# Nanobody mutations against the chaperone NapD

The target is the chaperone NapD from Pseudomonadota.

Target sequence: MNLCSMVLNARPAQAAAVRTRLEAIEGVEVHAVSDTGRLVLTLEHPDRTYYAETMMQMHNVAGVLSAALIYEFHDEQEVTQKEVSQ

Starting nanobody, numbered sequentially like the target: QVQLVESGGGLVRPGGSLRLSCAASGSSIDDYFLGWYRQAPGKQRELVARIFSERTAVYADSVKGRFTISRDNAKNAVYLQMNSLKPEDTAVYYCNARDMFDGELEYWGQGTQVTVSS

A model of the two together, with the target as the first chain:
């Protein structure tokens, strides 16, 4: 099983729409949205290819300004990174 | 800031059960992804379990099916139910809180000893 936690940024006025788009992605759960437009999510998926491609495409979701990887978990090890893409 | 205090460790025979508790103060546990780590003598600290939501938690392979992480928002606490304990589960167990938005903001308890021995 593959899981990561990410923080995405959106304009505050767009955050609700961005949350809806993110929640439509298989394996994504949004846990928090700040009043400054930061969204905390997890991506969990058993397929490593889907997981990796989906993580790399987070910044391409409409309204997402930036995406940062906070940490990763794979069955045997946790890995932490701060930024996925710009 | 959050302060974490673990309890519930002890000596137990193989096949036994323990329930670890982690009491949080200073902040609501709703602000964090909460977890349990353990460190055995001579080994690196390893993740045991982390809870992200009522629906999402992860477990180390060595504890899947035997351990369950849970949280109680009303008591501001997180738990680890440990069943079918084995000698290799012997370690100091640490409660961990990681800020949801800032992964570098991480808080640890002082640990509780679990010893599984015949």
């Amino acid at each position: 099983m593959n899981l990561c936690s990410m923080v995405l940024n959106a304009r505050p006025a767009q955050a609700a729409a961005v949350r809806t788009r993110l929640e439509a992605i298989e394996g994504v759960e949004v846990h928090a949205v700040s009043d400054t437009g930061r969204l905390v999510l997890t991506l969990e998926h058993p397929d490593r290819t889907y997981y990796a491609e989906t993580m790399m495409q987070m910044h391409n979701v409409a309204g997402v300004l930036s995406a940062a990887l906070i940490y990763e978990f794979h069955d045997e090890q946790e890995v932490t990174q701060k930024e996925v893409s710009q | 800031q959050v302060q974490l205090v673990e309890s519930g460790g002890g000596l137990v025979r193989p096949g036994g059960s323990l329930r670890l508790s982690c009491a949080a103060s200073g902040s609501s546990i709703d602000d964090y992804f909460l977890g349990w780590y353990r460190q055995a003598p001579g080994k690196q600290r390893e993740l045991v379990a982390r809870i992200f939501s009522e629906r999402t938690a992860v477990y180390a392979d060595s504890v899947k099916g035997r351990f369950t992480i849970s949280r109680d928002n009303a008591k501001n606490a997180v738990y680890l139910q440990m069943n079918s304990l084995k000698p290799e589960d012997t370690a100091v167990y640490y409660c961990n809180a990681r800020d949801m938005f800032d992964g570098e903001l991480e808080y640890w308890g002082q640990g509780t000893q679990v010893t599984v021995s015949s």

Every structure and binding outcome here is predicted, not measured.

## M100S

What does M100S do to the binder's predicted affinity?

Result: It lowers it. Met100, in CDR3, rests against the target's His31 and Val40, whereas serine only grazes target Val7 and Val40. The short, polar side chain probably leaves this patch poorly covered.

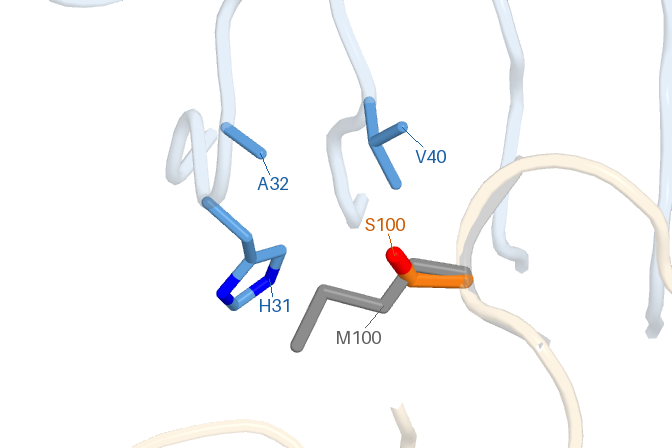
M100S beside target His31, Ala32 and Val40, with the old side chain gray, the new one orange and target residues blue. In every panel, a dashed line is a polar contact in that particular model; the text follows the consensus of the predictions, so the two can differ.

## M100N

What is the predicted binding consequence of M100N?

Result: Decline. Asparagine keeps methionine's contact with target Val40 but loses His31. Salt bridges shift elsewhere, but the likelier cause is that a short amide cannot replace a long nonpolar chain.

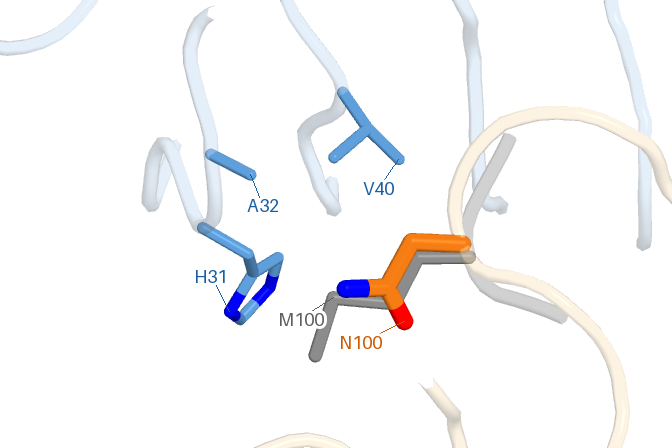
M100N beside target His31, Ala32 and Val40.

## F33I, Y59E and M100F

Would this variant hurt the binder's modelled grip?

Result: Yes, severely. In the incumbent, the best design so far, Phe33 (CDR1) and Met100 share the target's His31 and Val40, while Tyr59 (CDR2) brushes target Phe73. The variant cannot be placed reliably on the target, and no single mutation can be blamed.

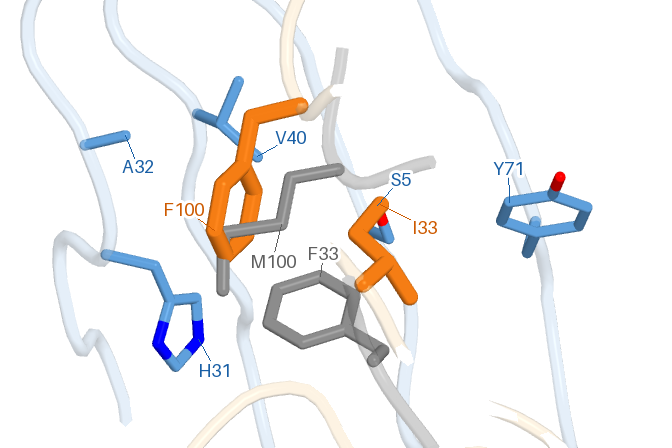
M100F and F33I with target Ser5, His31, Ala32, Val40 and Tyr71.

## Y59H

What does Y59H do to predicted affinity?

Result: Nothing meaningful. Histidine gives up tyrosine's glancing touch on target Phe73, and binder Arg55 gains a salt bridge to target Glu29. Position 59 seems peripheral, and the incumbent stays.

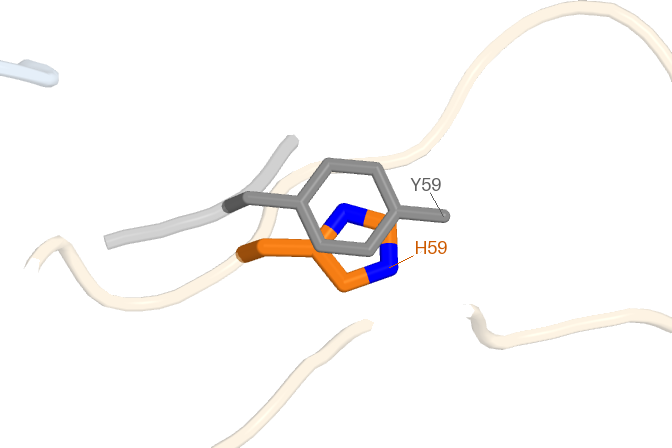
Y59H, with no target residue close enough to draw.

## V58Y

What is the expected binding consequence of V58Y?

Result: Decline. Val58, in CDR2, meets both Leu3 and Phe73 of the target, but tyrosine keeps only Phe73. Binder Lys64 also loses its salt bridge to target Asp75. The ring may be too bulky for this spot.

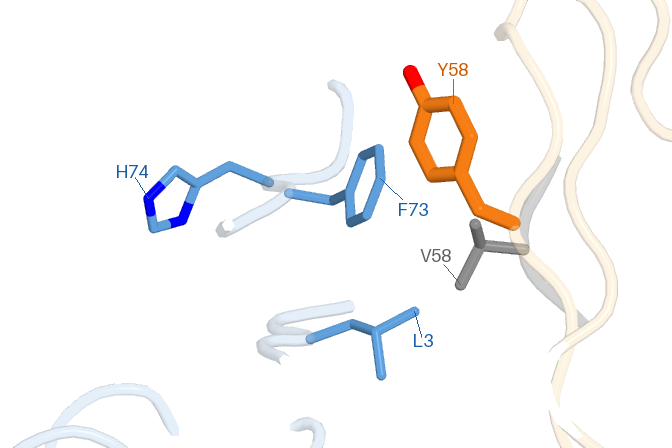
V58Y with target Leu3, Phe73 and His74.

## M100W

Would M100W hurt the binder's modelled grip?

Result: Yes, it would weaken it. Tryptophan retains methionine's contacts with target His31 and Val40, but binder Phe33 loses His31. With smaller and larger replacements both faring worse, methionine's slim, flexible chain appears to cover the patch without crowding its neighbour.

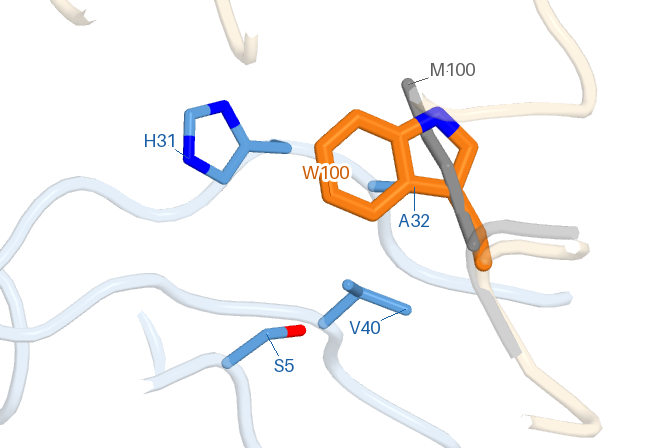
M100W with target Ser5, His31, Ala32 and Val40.

## F33W

What does F33W do to predicted affinity?

Result: It lowers it. Tryptophan keeps phenylalanine's partners on the target, His31 and Val40, and also reaches Ser5, Thr42 and Tyr71. The wider contact does not explain the decline, though the larger ring may strain the fit.

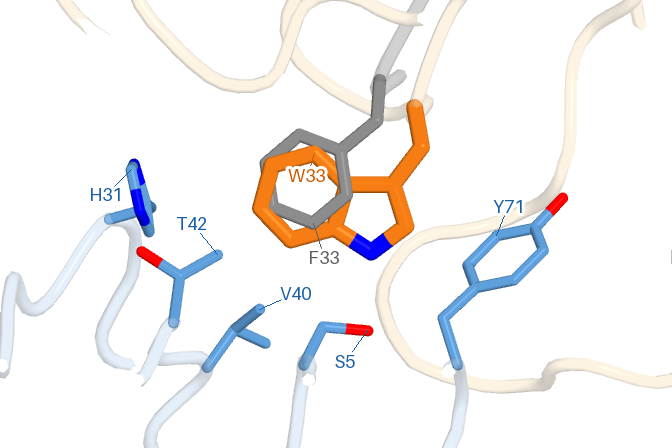
F33W with target Ser5, His31, Val40, Thr42 and Tyr71.

## T56N

How is T56N predicted to affect binding?

Result: A steep decline. Thr56, in CDR2, hydrogen-bonds to target Glu29. Asparagine loses that bond and lies against target Glu44, plausibly burying a polar amide with little in return.

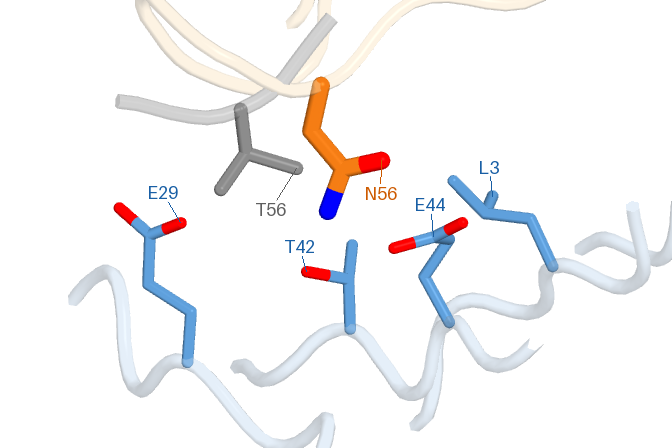
T56N with target Leu3, Glu29, Thr42 and Glu44.

## T56L

Would T56L hurt the binder's modelled grip?

Result: No, it would improve it, and this variant becomes the incumbent. Leucine also gives up the bond to target Glu29, but nestles against Leu3, Thr42 and Glu44. Nonpolar contact here seems worth more than the hydrogen bond. Binder Val58 shifts from target Leu3 to Met1, and binder Arg50 and Arg98 gain salt bridges to target Glu78.

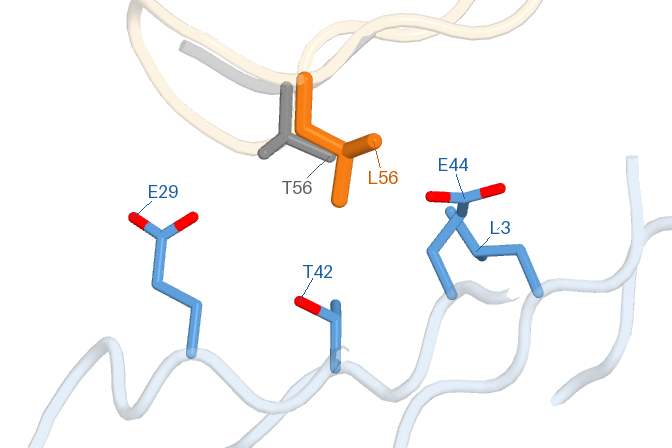
T56L with target Leu3, Glu29, Thr42 and Glu44.

## F52Y

What does F52Y do to predicted affinity?

Result: It lowers it. Phe52, in CDR2, sits against the target's Leu3, Thr42 and Tyr71, with a backbone hydrogen bond to His31. Tyrosine keeps all this and hydrogen-bonds to Tyr71, but binder Arg50 loses Tyr71 and binder Leu47 loses target Glu78. Accommodating the hydroxyl may cost more than its bond repays.

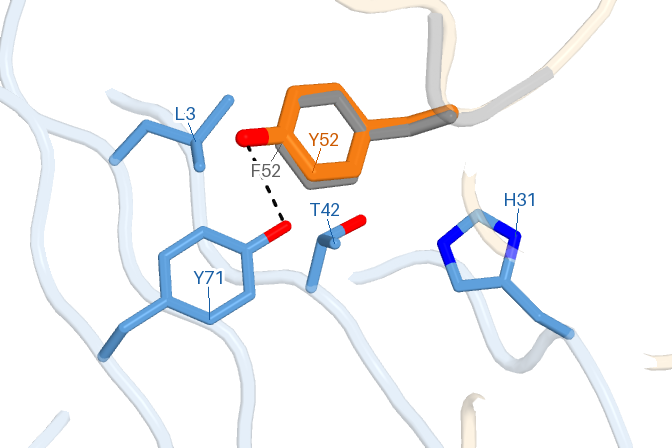
F52Y with target Leu3, His31, Thr42 and Tyr71.

## F101L

What is the expected binding consequence of F101L?

Result: A large decline. Phe101, in CDR3, spans the target's Ala32, Ser34, Arg38 and Val40. Leucine makes a backbone hydrogen bond to Arg38, but its side chain meets only Ser34 and Val40. This site probably needs a broad, flat ring.

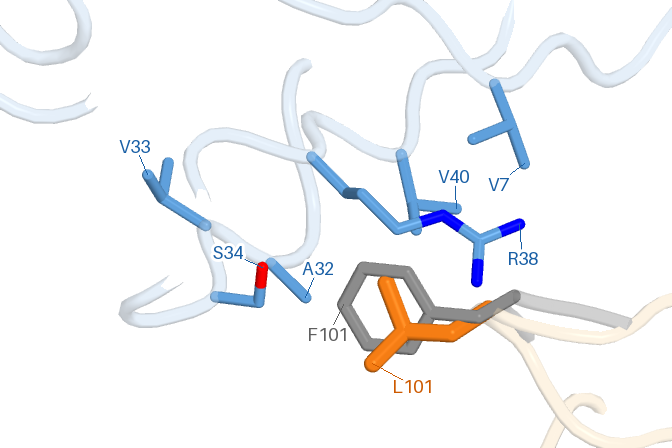
F101L with target Val7, Ala32, Val33, Ser34, Arg38 and Val40.

## E104R

Would E104R hurt the binder's modelled grip?

Result: No, binding should hold steady, and the incumbent stays. Glu104, in CDR3, forms a salt bridge with target Lys82, while arginine finds no lasting partner. The bridges to target Glu78 vanish too, suggesting that these charge pairs near the target's C-terminus contribute little.

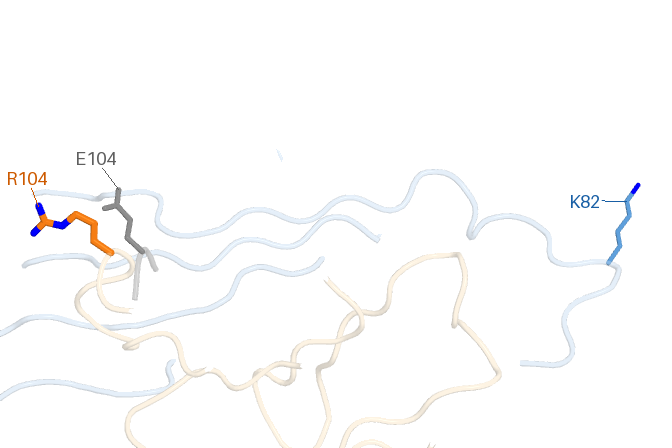
E104R with target Lys82.

## F52P

What does F52P do to predicted affinity?

Result: It lowers it sharply, and no dependable binding arrangement emerges. Proline removes the ring that meets target Leu3, Thr42 and Tyr71. It also constrains the backbone and lacks an amide hydrogen, which could disrupt the pairing with target His31.

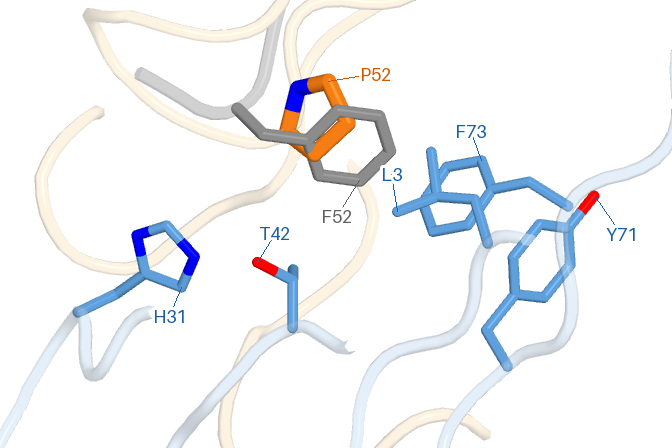
F52P with target Leu3, His31, Thr42, Tyr71 and Phe73.

## F33Y, R50D and R55K

What is the predicted binding consequence of this variant?

Result: A large decline. Binder Tyr33 hydrogen-bonds to target Ser5 and keeps His31, but loses Val40. In CDR2, Asp50 hydrogen-bonds to target Tyr71 in place of arginine's contact with that residue and bridge to Glu78, while Lys55 drops the bridge to target Glu29. Trading nonpolar contact for hydrogen bonds may be costly, but the mutations' effects cannot be separated.

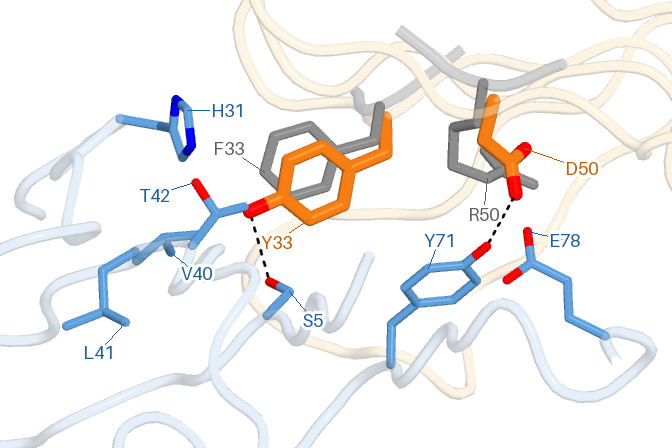
F33Y and R50D with target Ser5, His31, Val40, Leu41, Thr42, Tyr71 and Glu78.

## L56I

Would L56I hurt the binder's modelled grip?

Result: No, binding should stay about level. Isoleucine only skims target Leu3, Glu29 and Thr42, where leucine sits closely against Leu3, Thr42 and Glu44. Nonpolar character may matter more here than exact shape. The incumbent keeps leucine.

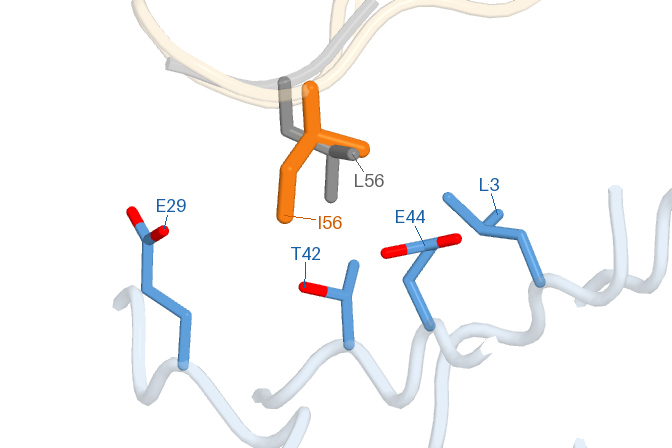
L56I with target Leu3, Glu29, Thr42 and Glu44.

## L56M, V58I and R98H

What does this variant do to predicted affinity?

Result: It lowers it greatly. Binder Met56 keeps target Leu3 and Thr42 but loses Glu44, and Ile58 adds target Tyr71 to Met1 and Phe73. In CDR3, His98 exchanges the bridge to target Glu78 for contact with Ile70. These changes do not clearly explain so large a drop or single out a mutation.

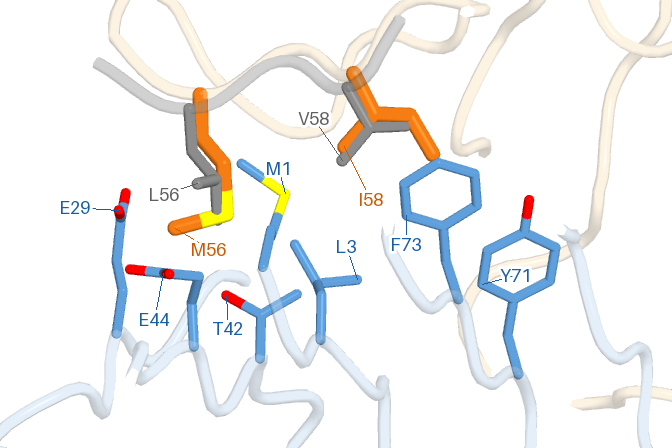
L56M and V58I with target Met1, Leu3, Glu29, Thr42, Glu44, Tyr71 and Phe73.

## R98N

What is the expected binding consequence of R98N?

Result: Improvement, making this variant the incumbent. Asparagine abandons arginine's salt bridge to target Glu78 and has no persistent target contact. Binder Tyr37, Leu47 and Arg50 lose Glu78 as well. The contacts do not account for the gain, but they suggest that Glu78 is dispensable.

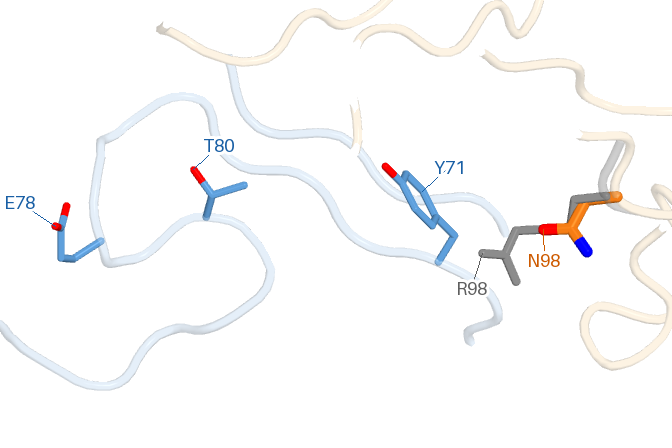
R98N with target Tyr71, Glu78 and Thr80.

## I29L, R55S and L105I

Would this variant hurt the binder's modelled grip?

Result: No, it would improve it, and all three mutations are kept. Binder positions 29 (CDR1) and 105 (CDR3) make no stable target contact before or after. Ser55 lightly touches target Glu29, where the incumbent's arginine has no firm partner. Framework residues Tyr37 and Leu47 regain target Glu78, while binder Lys64 loses target Asp75. The benefit may be indirect and cannot be assigned to one mutation.

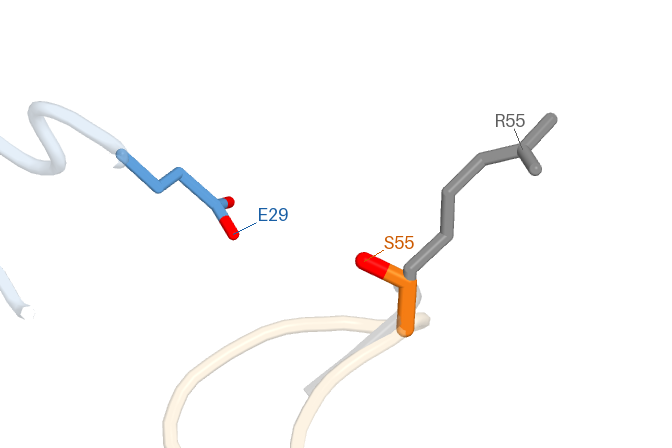
R55S with target Glu29.

## The best design

The best design carries I29L, R55S, T56L, R98N and L105I. It is predicted to bind far better than the starting nanobody, with a confidently modelled interface.

Final sequence: QVQLVESGGGLVRPGGSLRLSCAASGSSLDDYFLGWYRQAPGKQRELVARIFSESLAVYADSVKGRFTISRDNAKNAVYLQMNSLKPEDTAVYYCNANDMFDGEIEYWGQGTQVTVSS

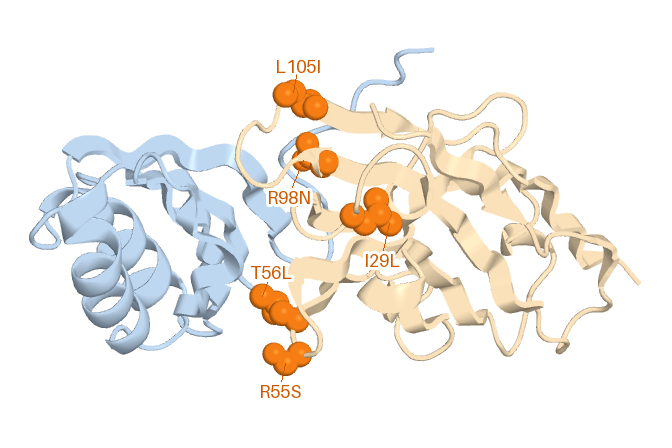
The whole final complex, with the target pale blue, the binder pale orange and side chains that differ from the start as orange spheres.

## What NapD wants from a binder

The predictions favor closely fitted nonpolar side chains across the target's strands. Binder Phe33 and Met100 cover target His31 and Val40, and Phe101 extends the cover to Ala32, Ser34 and Arg38. Binder Phe52 lies against target Leu3, Thr42 and Tyr71. Position 56 does best with leucine or isoleucine near target Leu3 and Thr42, and compact Val58 suits target Met1 and Phe73. Binder Ser53 retains a hydrogen bond to target Glu29, though its value is untested.

The predictions disfavor bulkier rings at binder positions 33, 58 and 100, short polar residues at 100, asparagine at 56, tyrosine or proline at 52, and leucine at 101. Salt bridges to target Glu78 and Lys82 appear expendable, and asparagine is preferred to arginine at binder position 98. Extra contacts or hydrogen bonds are no guarantee of better predicted binding.